# Designing a nanobody against an archaeal AsnC/Lrp protein

The target was an archaeal transcription regulator AsnC/Lrp ligand binding domain-containing protein.

Target sequence: MVRAIILVKSPKKLIAARLRKISSVSDSFPTSGQFDAVAIIDVKQLSQIKDVATLIQKISGVERTETMVEVQ

Starting nanobody (numbered sequentially along the chain): QVQLVESGGGSAQPGGSLRLSCAVSGSVFIVNNAGWFRQAPGKQRELVARIKNFNDKTNYADSVKGRFTISRDNGWNTVYLQSNSLKPEDSAVYYCNVGVFDSRPRELYDYWGQGTQVTVSS

All structures and all effects of sequence changes were inferred by computation, not measured.

## Trial 1

Asn55Trp + Asp56Phe changed CDR2 of the starting design, which served as the template, the best design so far. The binder's Asn55 had rested against target Met1 and Val43, and its Asp56 had formed a salt bridge with target Lys44.

The variant was predicted to bind the target far worse and was discarded. It had no reliable pose. Adjacent aromatic rings may have crowded the site, or the salt bridge may have been missed.

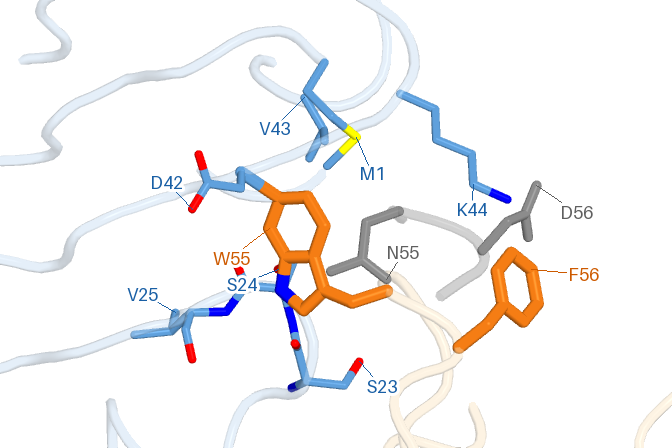
Asn55Trp + Asp56Phe near target Met1, Val43 and Lys44, with old side chains gray, new ones orange and target residues blue. Only one of the repeated predictions is pictured each time, with dashes for its possible hydrogen bonds; some don't hold up in repeat predictions, and the text doesn't count them.

## Trial 2

Asn32Ile + Pro105Leu altered CDR1 and CDR3. The binder's Asn32 had hydrogen-bonded to the backbone of target Lys21 and to both the backbone and side chain of Ser23. Pro105 had only grazed target Leu55 and Lys58.

Predicted binding fell steeply, and the template stayed. The variant could not be placed with confidence. Isoleucine's side chain cannot form hydrogen bonds, which made position 32 the likelier cause, although removing proline could also have loosened CDR3.

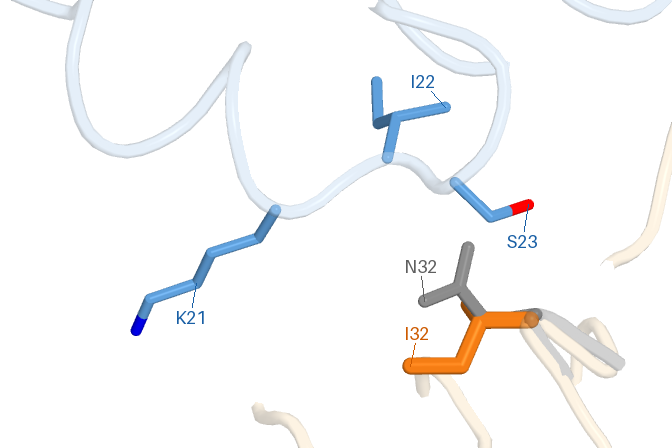
Asn32Ile laid onto the template's pose, beside target Lys21, Ile22 and Ser23.

## Trial 3

In Lys52Leu + Glu107Tyr, the binder gave up a CDR2 lysine that lay against target Ser23 and a CDR3 glutamate that formed a salt bridge with target Lys21.

With these replacements in place, the binder was expected to bind much more weakly, so neither was kept. No dependable pose emerged. The lost charge pair or a hydrocarbon side chain beside the polar serine could each have been responsible.

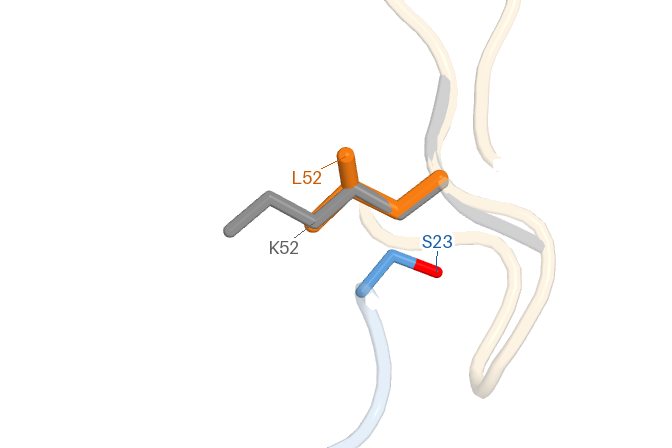
Lys52Leu superimposed on the template's pose, next to target Ser23.

## Trial 4

Phe29Pro + Ile30Thr changed neighbors in CDR1. Both had leaned on Leu55 in a target helix, and Phe29 had also reached target Lys58.

The variant was predicted to bind about as well, leaving the template unchanged. Thr30 still touched Leu55, whereas Pro29 made no lasting contact. The ring at 29 therefore seemed dispensable, and a smaller branched residue appeared sufficient at 30.

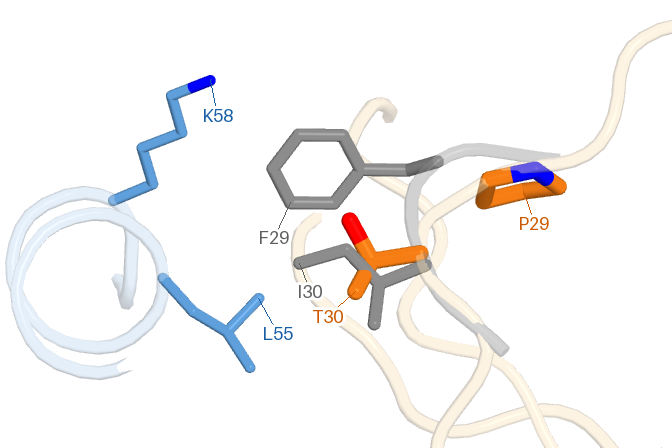
Phe29Pro + Ile30Thr beside target Leu55 and Lys58.

## Trial 5

Ile30Val + Arg106Phe shortened the CDR1 side chain on target Leu55 and replaced a CDR3 arginine that had only brushed target Arg18.

Predicted binding rose, and this variant became the template. Val30 kept the contact with Leu55, while Phe106 settled against target Leu55 and Ile59. Exchanging a positive charge near another arginine for a ring on a hydrophobic patch probably helped, though the replacements were not tested separately.

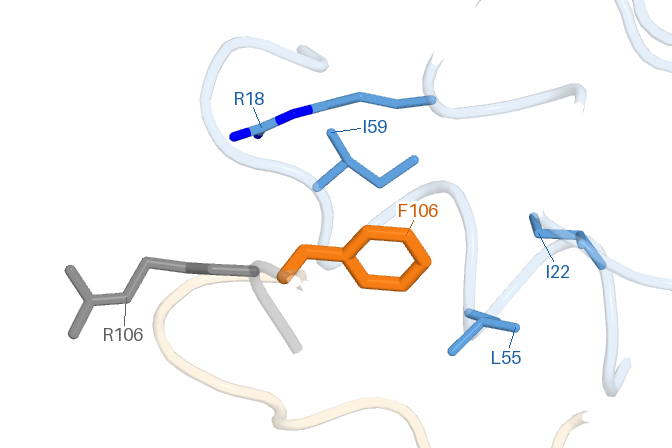
Arg106Phe among target Arg18, Ile22, Leu55 and Ile59.

## Trial 6

Val30Ile + Phe54Ser restored the original residue against target Leu55 and removed a CDR2 ring. Phe54 had contacted target Ser24, Asp51, Val52 and Leu55, and its backbone had hydrogen-bonded to that of Lys44.

With this pair in place, the binder was modelled as binding far worse, and the template stayed. Its position on the target was uncertain. Since the starting design had accommodated Ile30, the likely cause was serine's inability to fill the space left by the ring.

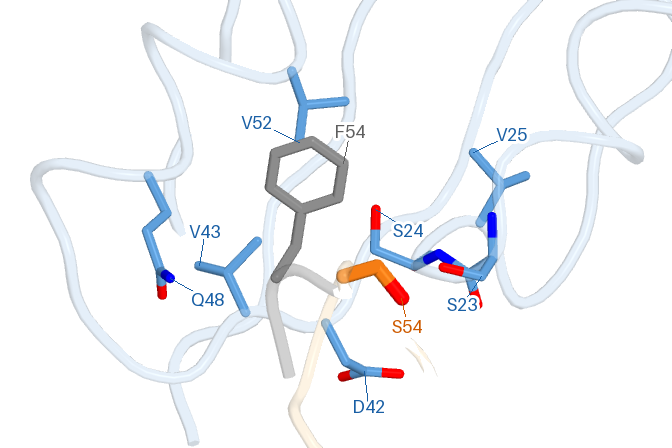
Phe54Ser laid onto the template's pose, near target Ser24, Val43, Gln48 and Val52.

## Trial 7

Asn32Leu + Phe106Lys replaced the binder's hydrogen-bonding partner for target Lys21 and Ser23, along with its ring on target Leu55 and Ile59.

The variant was predicted to bind far worse and was set aside. It yielded no trustworthy pose. Leucine resembles asparagine in shape but lacks the amide, while lysine brought charge to a hydrophobic patch, so either could have done the damage.

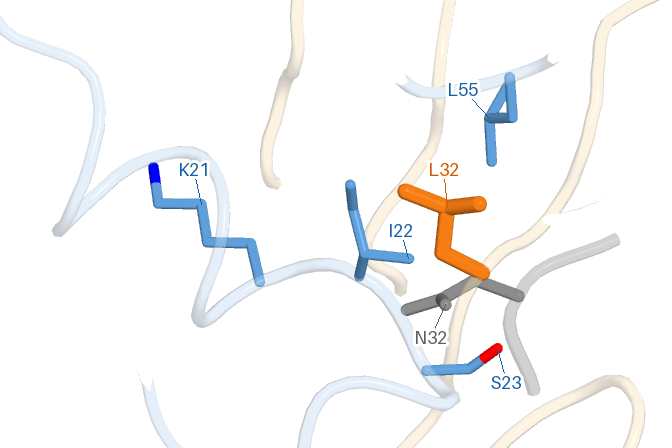
Asn32Leu beside target Lys21, Ile22, Ser23 and Leu55.

## Trial 8

Asn32Thr + Phe106Trp put a hydroxyl in place of the amide bonded to target Lys21 and Ser23, and enlarged the ring on target Leu55 and Ile59.

Computed binding dropped sharply, and neither replacement was retained. Again the pose was unresolved. Threonine is polar, but it may have been too short to reproduce asparagine's bonds, and tryptophan may have been too bulky.

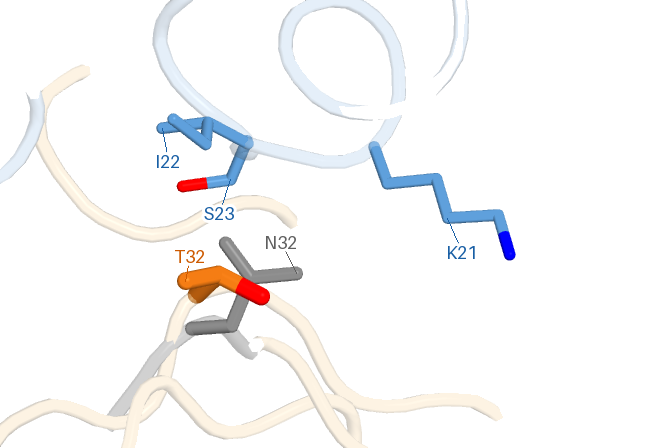
Asn32Thr beside target Lys21, Ile22 and Ser23.

## Trial 9

Asn32Leu + Phe106Arg removed the amide facing target Lys21 and Ser23 and returned the ring on target Leu55 and Ile59 to its original arginine.

With these residues in place, the binder was expected to bind much less well, and the template stood. No convincing pose was found. The starting design had docked with Arg106, which pointed to the loss of Asn32, although undoing Phe106 probably added to the cost.

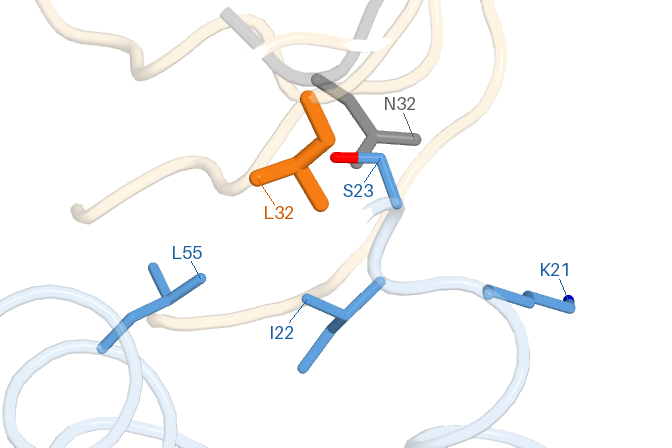
Asn32Leu with target Lys21, Ile22, Ser23 and Leu55.

## Trial 10

Phe29Leu + Asp56Glu trimmed the binder's side chain on target Leu55 and Lys58 and lengthened the acid paired with target Lys44.

The variant was predicted to bind about equally well and was not adopted. Leu29 touched only Lys58, and Glu56 preserved the salt bridge. The binder's Asn55 left target Met1, Asp42 and Val43 for the backbone of Ser23, and Phe54 gained target Ile22. These conservative replacements seemed to trade contacts without net benefit.

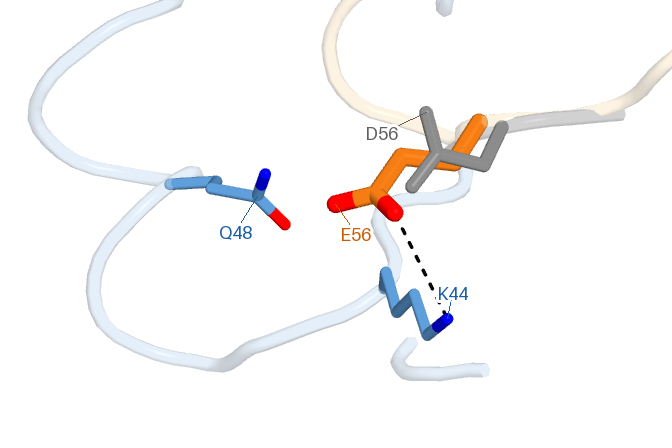
Asp56Glu near target Lys44 and Gln48.

## Trial 11

Phe54Tyr + Phe106Ile added a hydroxyl to the binder's ring among target Ser24, Asp51, Val52 and Leu55, and replaced its ring on Leu55 and Ile59 with a branched chain.

Predicted binding declined, so the template was retained. Tyr54 kept Ser24, Val52 and the backbone bond to Lys44 but lost Asp51 and Leu55. Ile106 touched Lys58 and Ile59. Both positions had thus let go of Leu55, a plausible reason for the decline.

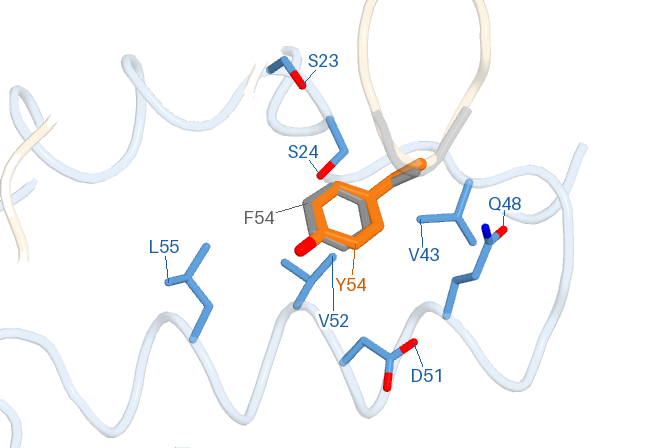
Phe54Tyr among target Ser24, Asp51, Val52 and Leu55.

## Trial 12

Lys52Gln + Asp56Phe removed charges from CDR2, where Lys52 had lain against target Ser23 and Asp56 had formed the salt bridge with target Lys44.

With this pair in place, the binder was predicted to bind better, and it became the template. Gln52 stayed on Ser23, while Phe56 lay against Lys44 and target Gln48. Phe54 gained target Ile22, and Asn55 lost target Met1 and Asp42.

A ring can pack along the hydrocarbon portions of lysine and glutamine, which may have outweighed the salt bridge, though Gln52 could share the credit. In hindsight, Trp55 was the likelier problem in trial 1.

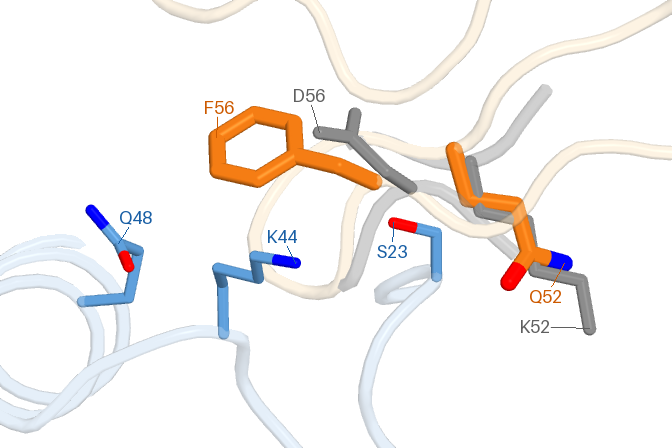
Lys52Gln + Asp56Phe beside target Ser23, Lys44 and Gln48.

## Trial 13

Phe56Glu + Pro105Thr replaced the binder's ring on target Lys44 and Gln48 and a CDR3 proline that had no persistent contact.

The variant was predicted to bind far worse and was dropped. Glu56 touched Lys44 without a salt bridge. It hydrogen-bonded to Gln48, as did the backbone of the binder's Phe54. Thr105 grazed target Arg18, and the binder's Phe29 lost Leu55 and Lys58. Glutamate had been tolerated in place of aspartate in trial 10, so the cost probably came from losing the ring, the proline's rigidity, or both.

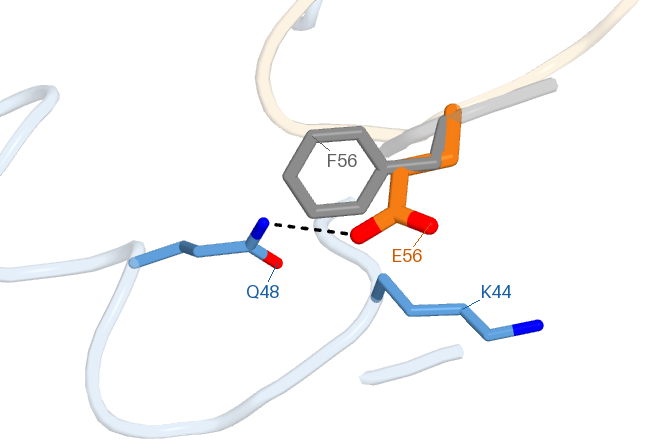
Phe56Glu next to target Lys44 and Gln48.

## Trial 14

Phe101Leu + Arg104Glu changed CDR3. Phe101 had contacted target Lys21, Ile22 and Leu55, whereas Arg104 had no consistent partner.

Modelled binding fell steeply, and the template stayed. Leu101 reached only Ile22, and Glu104 skimmed target Lys13 and Ser60. The binder's Phe106 gained target Arg18 and Ile22, and Asn55 gained Ser24. However, Val30 left Leu55, Asn32 lost a hydrogen bond to Ser23, and Phe54 lost its backbone bond to Lys44. The smaller residue, the reversed charge, or both had apparently shifted the binder.

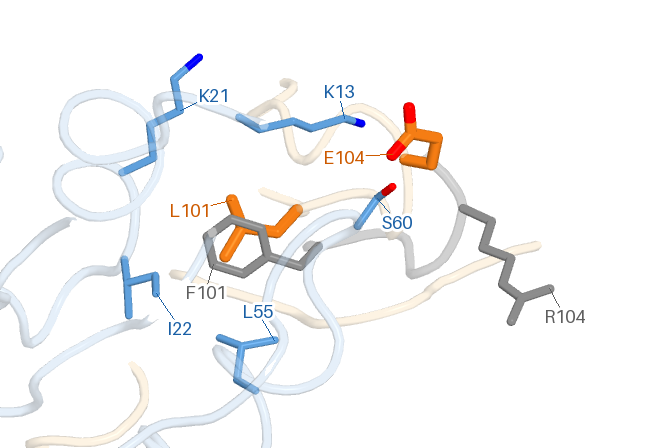
Phe101Leu + Arg104Glu with target Lys13, Lys21, Ile22, Leu55 and Ser60.

## Trial 15

Phe56Ser + Phe101Tyr removed the binder's ring on target Lys44 and Gln48 and added a hydroxyl to its ring on target Lys21, Ile22 and Leu55.

With these replacements, the binder was expected to bind far more weakly, and both were discarded. The variant had no well-defined pose. Serine offered neither broad packing nor a salt bridge, and the tyrosine hydroxyl may have suited its hydrophobic surroundings poorly.

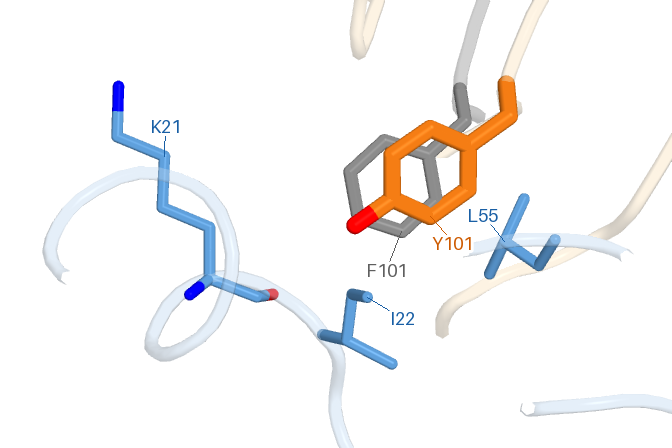
Phe101Tyr beside target Lys21, Ile22 and Leu55.

## Trial 16

Gln52Lys + Arg104Glu restored the binder's lysine beside target Ser23 and reversed the charge of a CDR3 residue without a regular contact.

The variant was predicted to bind worse and was not kept. Lys52 still touched Ser23, and Glu104 hydrogen-bonded to target Ser60. The binder's Pro105 backbone bonded to target Arg18, and Phe106 gained Arg18 and Ile22. Meanwhile, Asn32 lost a bond to Ser23, and Phe54 lost Ser24 and its backbone bond to Lys44. The resemblance to trial 14 suggested that Glu104 drew CDR3 toward new partners at the expense of the main contacts.

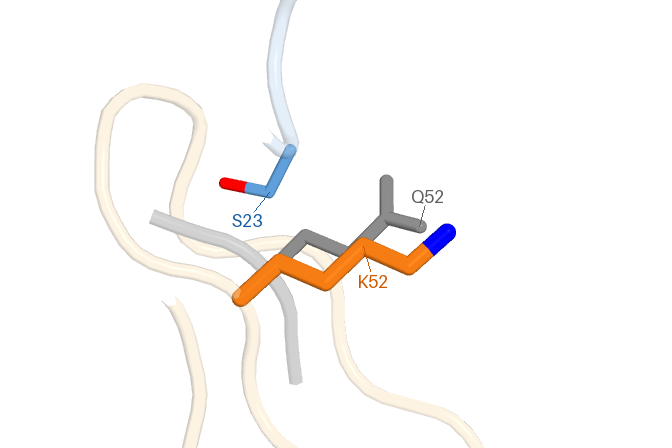
Gln52Lys next to target Ser23.

## Trial 17

Phe56Asp + Phe106Arg restored the starting residues in place of the binder's rings on target Lys44 and Gln48 and on Leu55 and Ile59.

Predicted binding dropped sharply, and the template held. Asp56 regained its salt bridge with Lys44, but Arg106 touched only target Lys58. The binder's Asn32 gained Ile22, while Phe54 lost Ile22 and Phe101 lost Lys21. Because Val30 and Gln52 were still present, the rings together appeared to carry much of the earlier improvement.

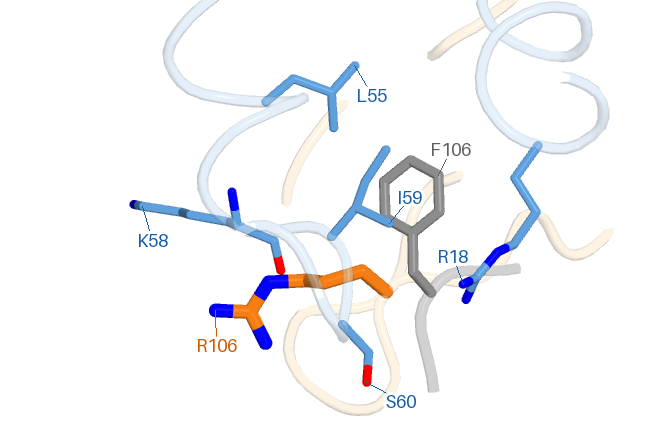
Phe106Arg among target Arg18, Leu55, Lys58 and Ile59.

## The best design and what the target favors

The best design came from trial 12 and carried Ile30Val + Lys52Gln + Asp56Phe + Arg106Phe. It was predicted to bind far better than the starting design, with moderate confidence in the modelled interface.

Final sequence: QVQLVESGGGSAQPGGSLRLSCAVSGSVFVVNNAGWFRQAPGKQRELVARIQNFNFKTNYADSVKGRFTISRDNGWNTVYLQSNSLKPEDSAVYYCNVGVFDSRPFELYDYWGQGTQVTVSS

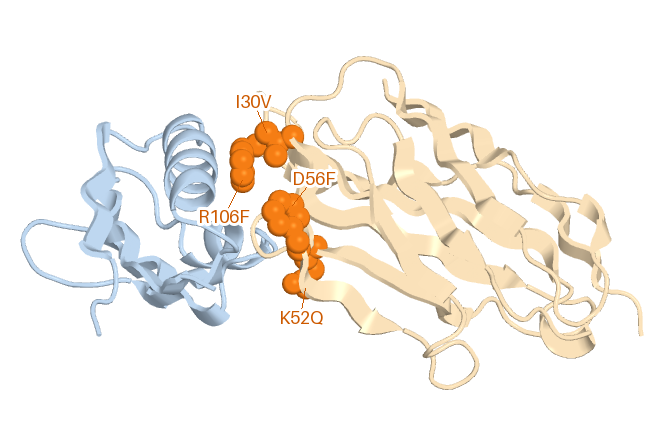
The whole final complex, with the target pale blue, the binder pale orange and side chains that differ from the start as orange spheres.

The predictions favored hydrophobic cover for target Ile22, Val52, Leu55 and Ile59, supplied by phenylalanines at binder positions 54, 101 and 106. Phenylalanine at 56, against target Lys44 and Gln48, was preferred to an acid. Beside this packing, the favored designs kept Asn32 bonded to target Lys21 and Ser23, along with backbone bonds from Asn53 to Ser23 and from Phe54 to Lys44. Polar glutamine suited position 52, a modest branched residue sufficed at 30, and position 29 was tolerant.

The predictions argued against replacing Asn32, shrinking or hydroxylating the rings at 54 and 101, placing a positive charge at 106 or an acid at 104, and putting tryptophan at 55. Since replacements always came in pairs, each single-position preference remained an inference.